# Side-chain swaps in a minibinder against a Brevundimonas regulator

The target was a helix-turn-helix transcriptional regulator from Brevundimonas, possibly just one domain of it, and the starting design was a 94-residue minibinder.

Target sequence: MSRQCGEVDQWVGRSVAAIRQQRGLSQTALAKALGLSFQQIQKYEGGQNRLSAGRLFELATVLECEIADFFPRQAPDEAPSPVGAVPLEGRILVQNFGRIHDRAVRRSVAHIVQTLAQT

Starting design: PPDPGVPRRFQALLQLAEEAVREPDPKRRRAKKMFVLGSLAALVANPRLQALSDDELERRILEMAREFEEFLDEHGAGDDAQAIYYEFLRRRAQ

All structures and binding effects here were computed with a model rather than measured.

The binder's first two helices lay against a largely hydrophobic target surface that included Leu93, Val109, Ile112 and Leu116. Its fifth helix met more polar surroundings around the target's Arg14, Gln22 and Glu89. Each variant was made by swapping residues in the best binder so far, the incumbent.

## 1. Positions 18 and 40

Tyrosine in place of Glu18, with aspartate in place of Leu40, seemed to leave predicted affinity far lower. The model could not place this variant confidently. Glu18 had only grazed the target, whereas Leu40 had nestled against the target's Leu93, Val109 and Ile112. Burying a charge there was the likelier problem, though neither swap was tested alone.

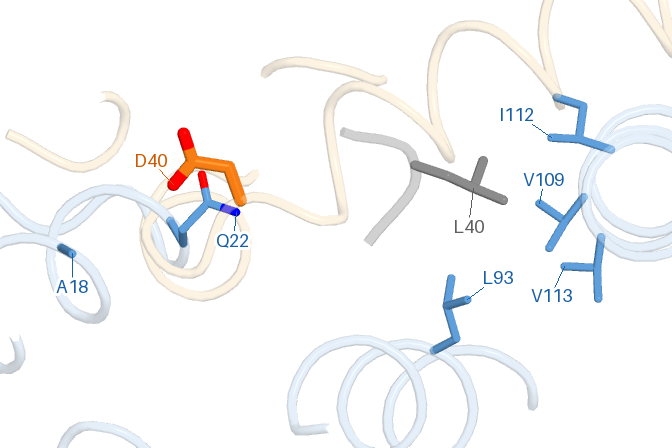
Aspartate (orange) in place of Leu40 (gray), overlaid on the earlier pose, with target residues including Leu93, Val109 and Ile112 in blue. Each close-up shows one of several predicted models, with close polar atoms joined by dashes; the discussion ignores those that don't recur across predictions.

## 2. Position 85

For modelled binding, phenylalanine in place of Tyr85 was highly detrimental. No reliable pose emerged. The tyrosine had rested against the target's Glu89 and hydrogen-bonded to its Gln22. Phenylalanine lacks only the hydroxyl, suggesting that this polar group helped anchor the starting design.

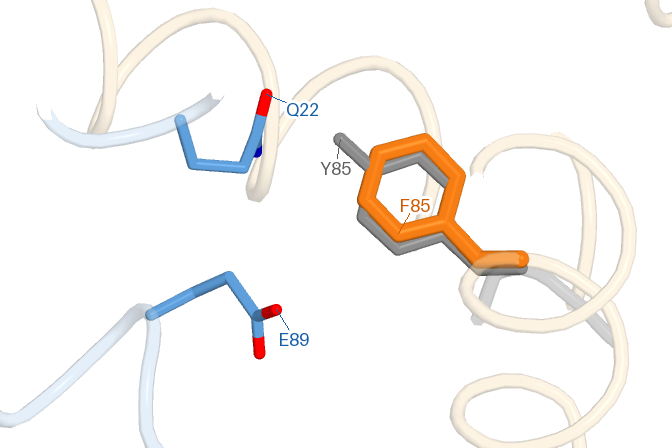
Phenylalanine in place of Tyr85, overlaid on the earlier pose, with target Gln22 and Glu89.

## 3. Position 86

By the model's reckoning, arginine in place of Tyr86 made a far weaker binder than the incumbent. Its placement was uncertain. Tyrosine had both packed against and hydrogen-bonded to the target's Glu89. Arginine offered a complementary charge, but that apparently could not replace a rigid ring with a well-placed hydroxyl.

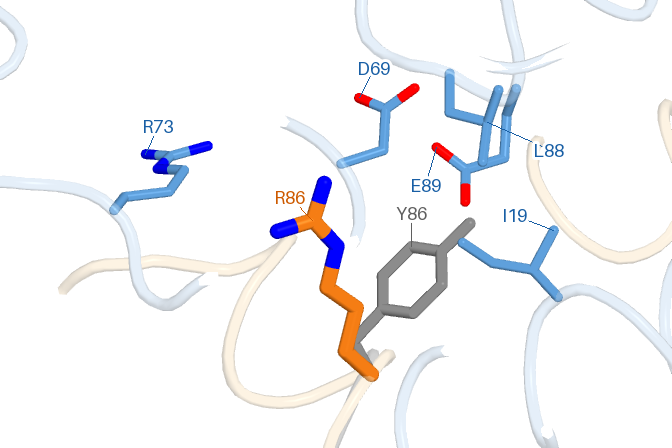
Arginine in place of Tyr86, overlaid on the earlier pose, near target Arg73, Leu88 and Glu89.

## 4. Position 14

Compared with the incumbent, the binder with asparagine in place of Leu14 showed a gain in predicted affinity, and the swap was kept. Leucine in helix 1 had touched the target's His111 and Ile112; asparagine retained only Ile112. Elsewhere, the binder's Glu87 gained a salt bridge to target Arg14 and its Val21 reached target Thr115, while contacts with target Gln22 and Gly24 thinned. The benefit may have come from this resettling.

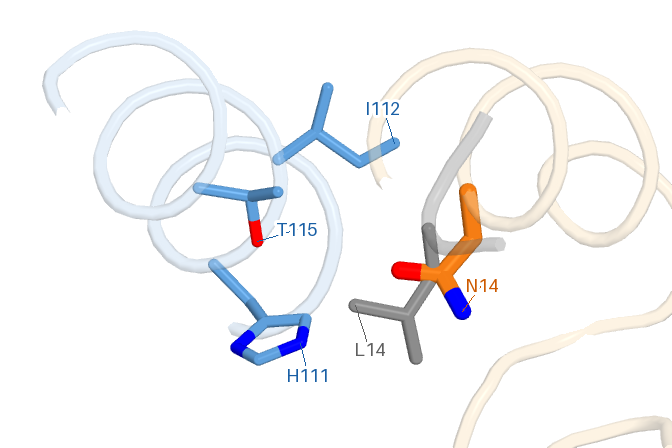
Asparagine in place of Leu14, with target His111, Ile112 and Thr115.

## 5. Position 87

Tyrosine in place of Glu87 appeared to leave computed affinity much lower. The model found no convincing arrangement. A neutral ring could not reproduce this helix 5 glutamate's salt bridge to the target's Arg14, a plausible reason for the drop.

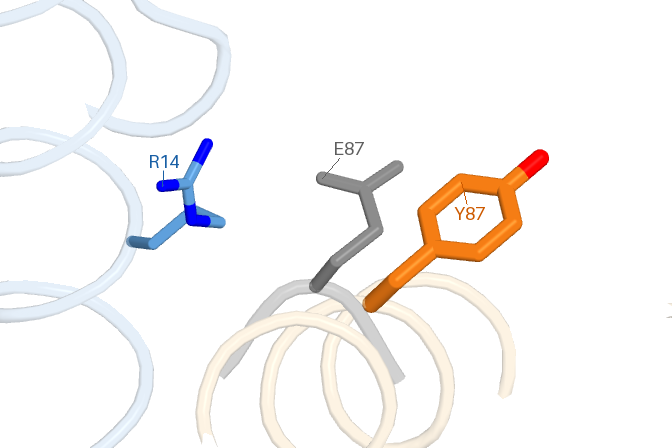
Tyrosine in place of Glu87, with target Arg14.

## 6. Positions 36 and 45

Methionine in place of Val36, with tyrosine in place of Ala45, was very harmful to predicted binding. The pair gave no trustworthy pose. In helix 2, valine had leaned on the target's Leu116, and alanine had skimmed its Gln22, Arg23, Ile92 and Asn96. Either larger side chain might have crowded the interface.

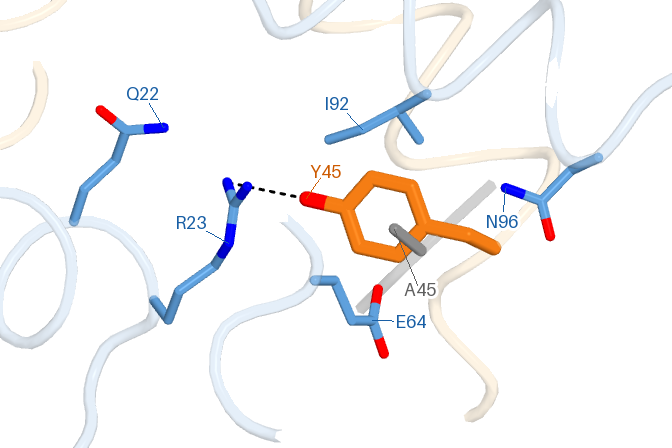
Tyrosine in place of Ala45, with target Gln22, Arg23, Ile92 and Asn96.

## 7. Positions 89 and 94

The model judged the variant with glutamate in place of Leu89 and methionine in place of Gln94 a weaker binder than the incumbent. Glutamate preserved leucine's packing against target Ala18 and its backbone hydrogen bond to target Gln21. Neither residue at position 94 engaged the target steadily. The contacts did not explain the loss.

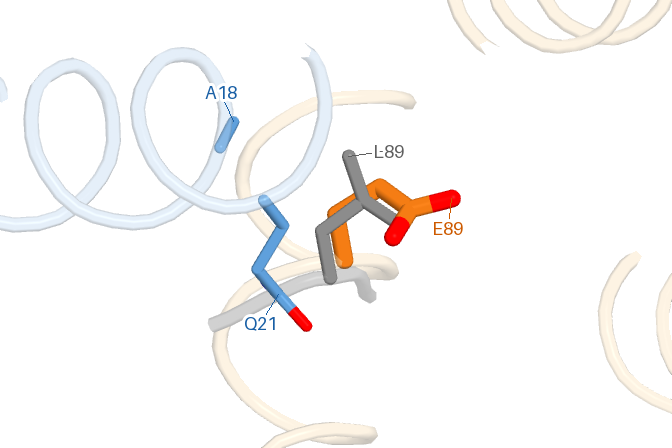
Glutamate in place of Leu89, with target Ala18 and Gln21.

## 8. Positions 41 and 94

Relative to the incumbent, arginine in place of Ala41 and phenylalanine in place of Gln94 brought a large loss of predicted affinity. The complex could not be modelled with confidence. Gln94 had lacked a steady partner, but Ala41 had sat against the target's Glu89 and Ile92, where arginine may have been too bulky.

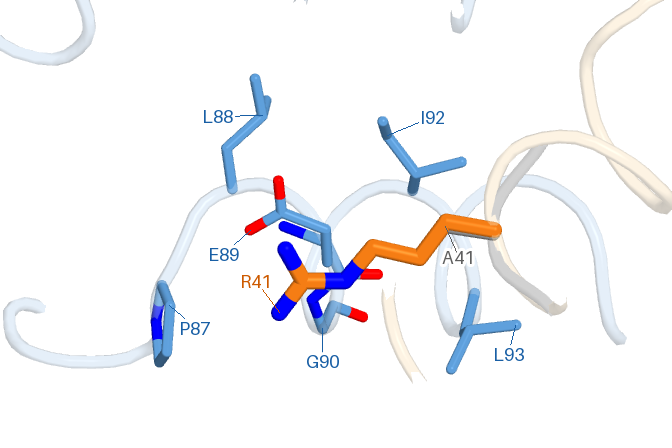
Arginine in place of Ala41, overlaid on the earlier pose, with target Glu89, Ile92 and Leu93.

## 9. Positions 41 and 86

Glutamate in place of Ala41, with alanine in place of Tyr86, seemed to lower modelled affinity sharply. No dependable pose was found. Glutamate would have added bulk and like charge beside the target's Glu89. Alanine removed a ring that had hydrogen-bonded to that residue and covered target Arg14, Ser15 and Ala18. Either could have been responsible.

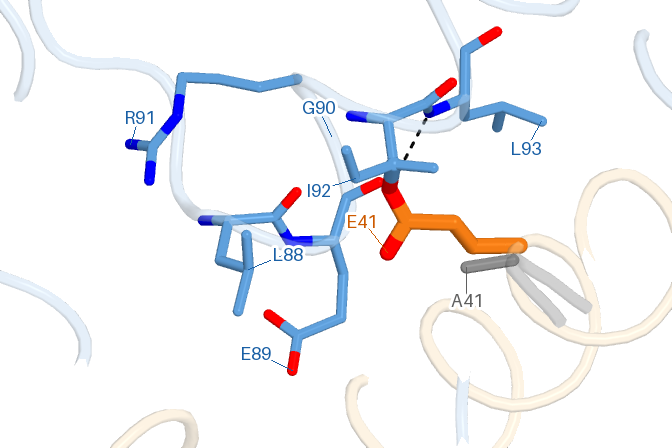
Glutamate in place of Ala41, with target Glu89, Ile92 and Leu93.

## 10. Positions 47 and 87

For predicted binding, phenylalanine in place of Pro47 and asparagine in place of Glu87 were together strongly detrimental. Proline had brushed the target's Arg23; phenylalanine found no steady partner. Asparagine lost the salt bridge to target Arg14 and merely grazed target Trp11. This echoed variant 5, although losing proline's rigidity may also have mattered.

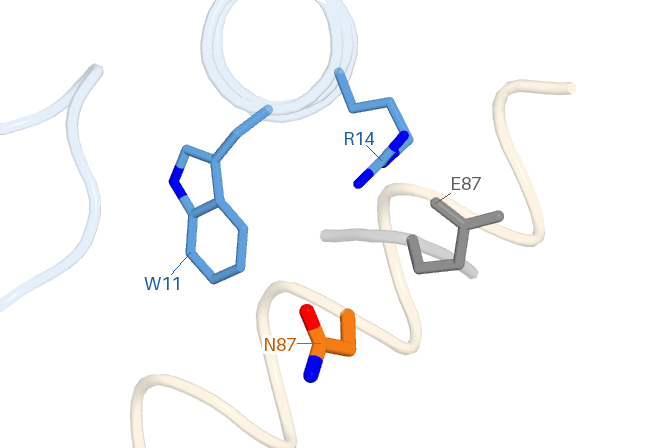
Asparagine in place of Glu87, with target Trp11 and Arg14.

## 11. Positions 36 and 93

By the model's estimate, isoleucine in place of Val36 and serine in place of Ala93 gave about as good a binder as the incumbent, which was retained. Isoleucine, branched and hydrophobic like valine, still met the target's Leu116. Serine, like alanine, made only glancing contacts around target Arg20 and Gln21.

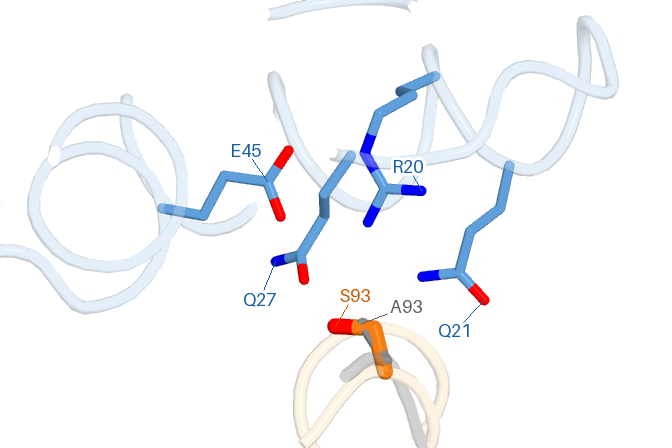
Serine in place of Ala93, with target Arg20, Gln21, Gln27 and Glu45.

## 12. Position 42

Against the incumbent, the binder carrying glutamine in place of Ala42 lost predicted affinity. Glutamine packed against the target's Gln22, which alanine had hardly reached, and the binder's Asn14 gained a hydrogen bond to target His111. However, the binder's Asn46 left target Gly24 and its Glu87 lost the salt bridge, perhaps outweighing those additions.

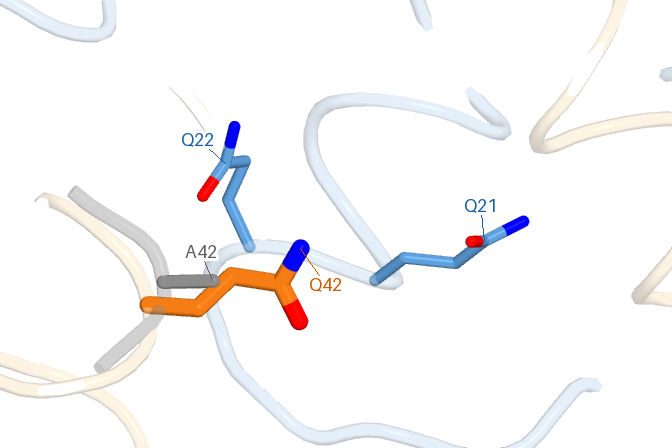
Glutamine in place of Ala42, with target Gln21 and Gln22.

## 13. Positions 44 and 80

Phenylalanine in place of Val44, with asparagine in place of Asp80, appeared to leave computed affinity far higher. Both swaps were carried forward. The helix 2 ring kept valine's contacts with target Leu93 and Asn96 and extended to Ile100 and Val109, while the binder's neighboring Ala45 and Asn46 gained packing. Asparagine touched target Trp11 more lightly than aspartate had. Fuller hydrophobic packing was a likely explanation, but the ring was not tested alone.

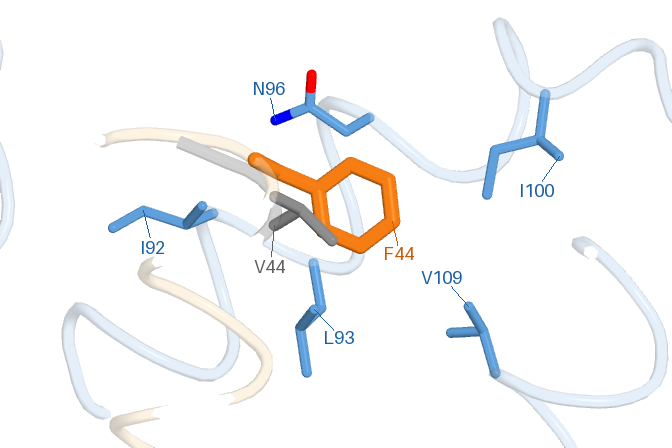
Phenylalanine in place of Val44, with target Leu93, Asn96, Ile100 and Val109.

## 14. Positions 33 and 41

Arginine in place of Lys33, with glutamate in place of Ala41, was severely detrimental to modelled binding. The pose became uncertain. Lysine had hydrogen-bonded to the target backbone at Leu116 and Gln118, a geometry arginine might not match. Position 41 again held a larger, charged residue, so the blame could not be divided.

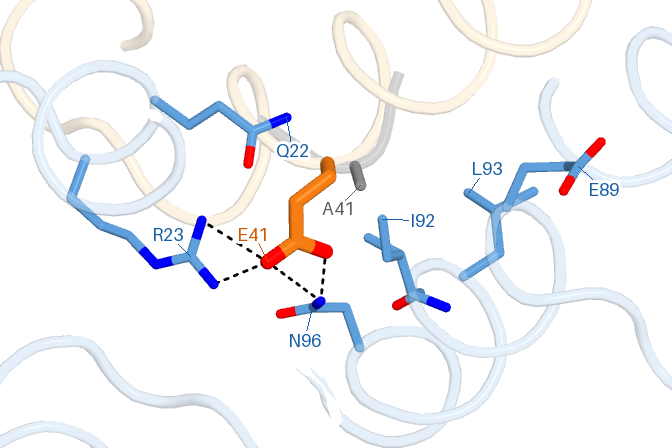
Glutamate in place of Ala41, with target Gln22, Arg23, Glu89 and Ile92.

## 15. Positions 37 and 93

The model rated the variant with phenylalanine in place of Leu37 and arginine in place of Ala93 a stronger binder, and it became the incumbent. Leucine in helix 2 had packed against the target's Glu89; phenylalanine also reached its Gly90, Leu93 and Leu116. Arginine made no lasting contact, so the broad ring probably contributed more, though the swaps were not separated.

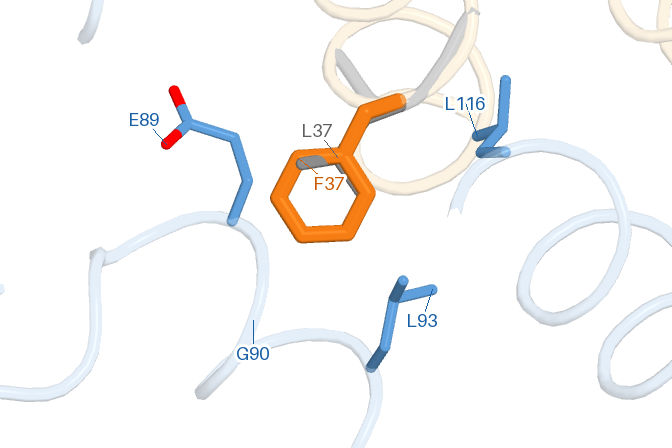
Phenylalanine in place of Leu37, with target Glu89, Gly90, Leu93 and Leu116.

## 16. Position 83

In comparison to the incumbent, leucine in place of Ala83 showed a loss of predicted affinity. It kept alanine's contact with target Trp11 and added target Arg14. But the binder's Arg90 now lay close to that arginine, and repulsion may have outweighed the extra packing.

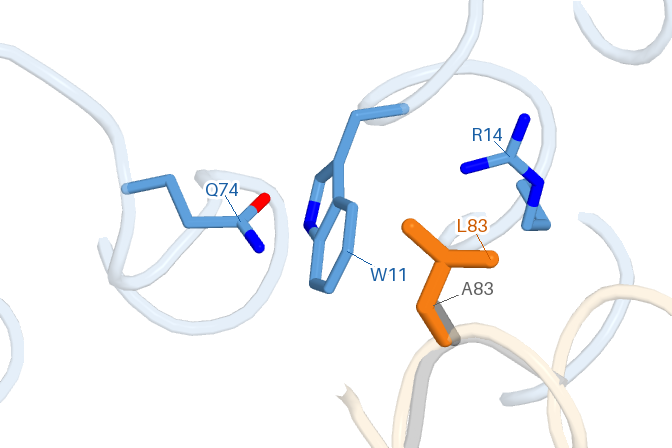
Leucine in place of Ala83, with target Trp11, Arg14 and Gln74.

## The final design

Variant 15 was the best overall, predicted to bind far better than the start through a confidently modelled interface. It carried Asn14, Phe37, Phe44, Asn80 and Arg93.

Final sequence: PPDPGVPRRFQALNQLAEEAVREPDPKRRRAKKMFVFGSLAALFANPRLQALSDDELERRILEMAREFEEFLDEHGAGDNAQAIYYEFLRRRRQ

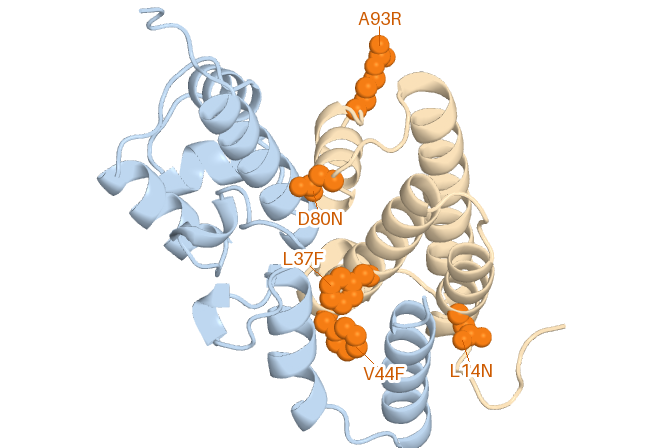
The final complex, with the target pale blue, the binder pale orange and side chains differing from the start as orange spheres.

## What this target wants

The predictions favored hydrophobic side chains against the target's Leu93, Ile100, Val109, Ile112 and Leu116. The binder supplied Phe10, Phe37, Leu40 and Phe44, with valine or isoleucine at 36. Alongside, binder position 14 did better with asparagine than leucine, and Lys33 hydrogen-bonded to the target backbone.

On the polar side, they favored the binder's Tyr86 against target Glu89 and its Glu87 opposite target Arg14. The hydroxyl of binder Tyr85 mattered in the starting design, although that residue was not among the final contacts.

They disfavored enlarging the binder's Ala42 or Ala83, even when that added contacts. Bulk at binder positions 41 and 45 and charge at 40 also looked worth avoiding, though that evidence came only from paired swaps.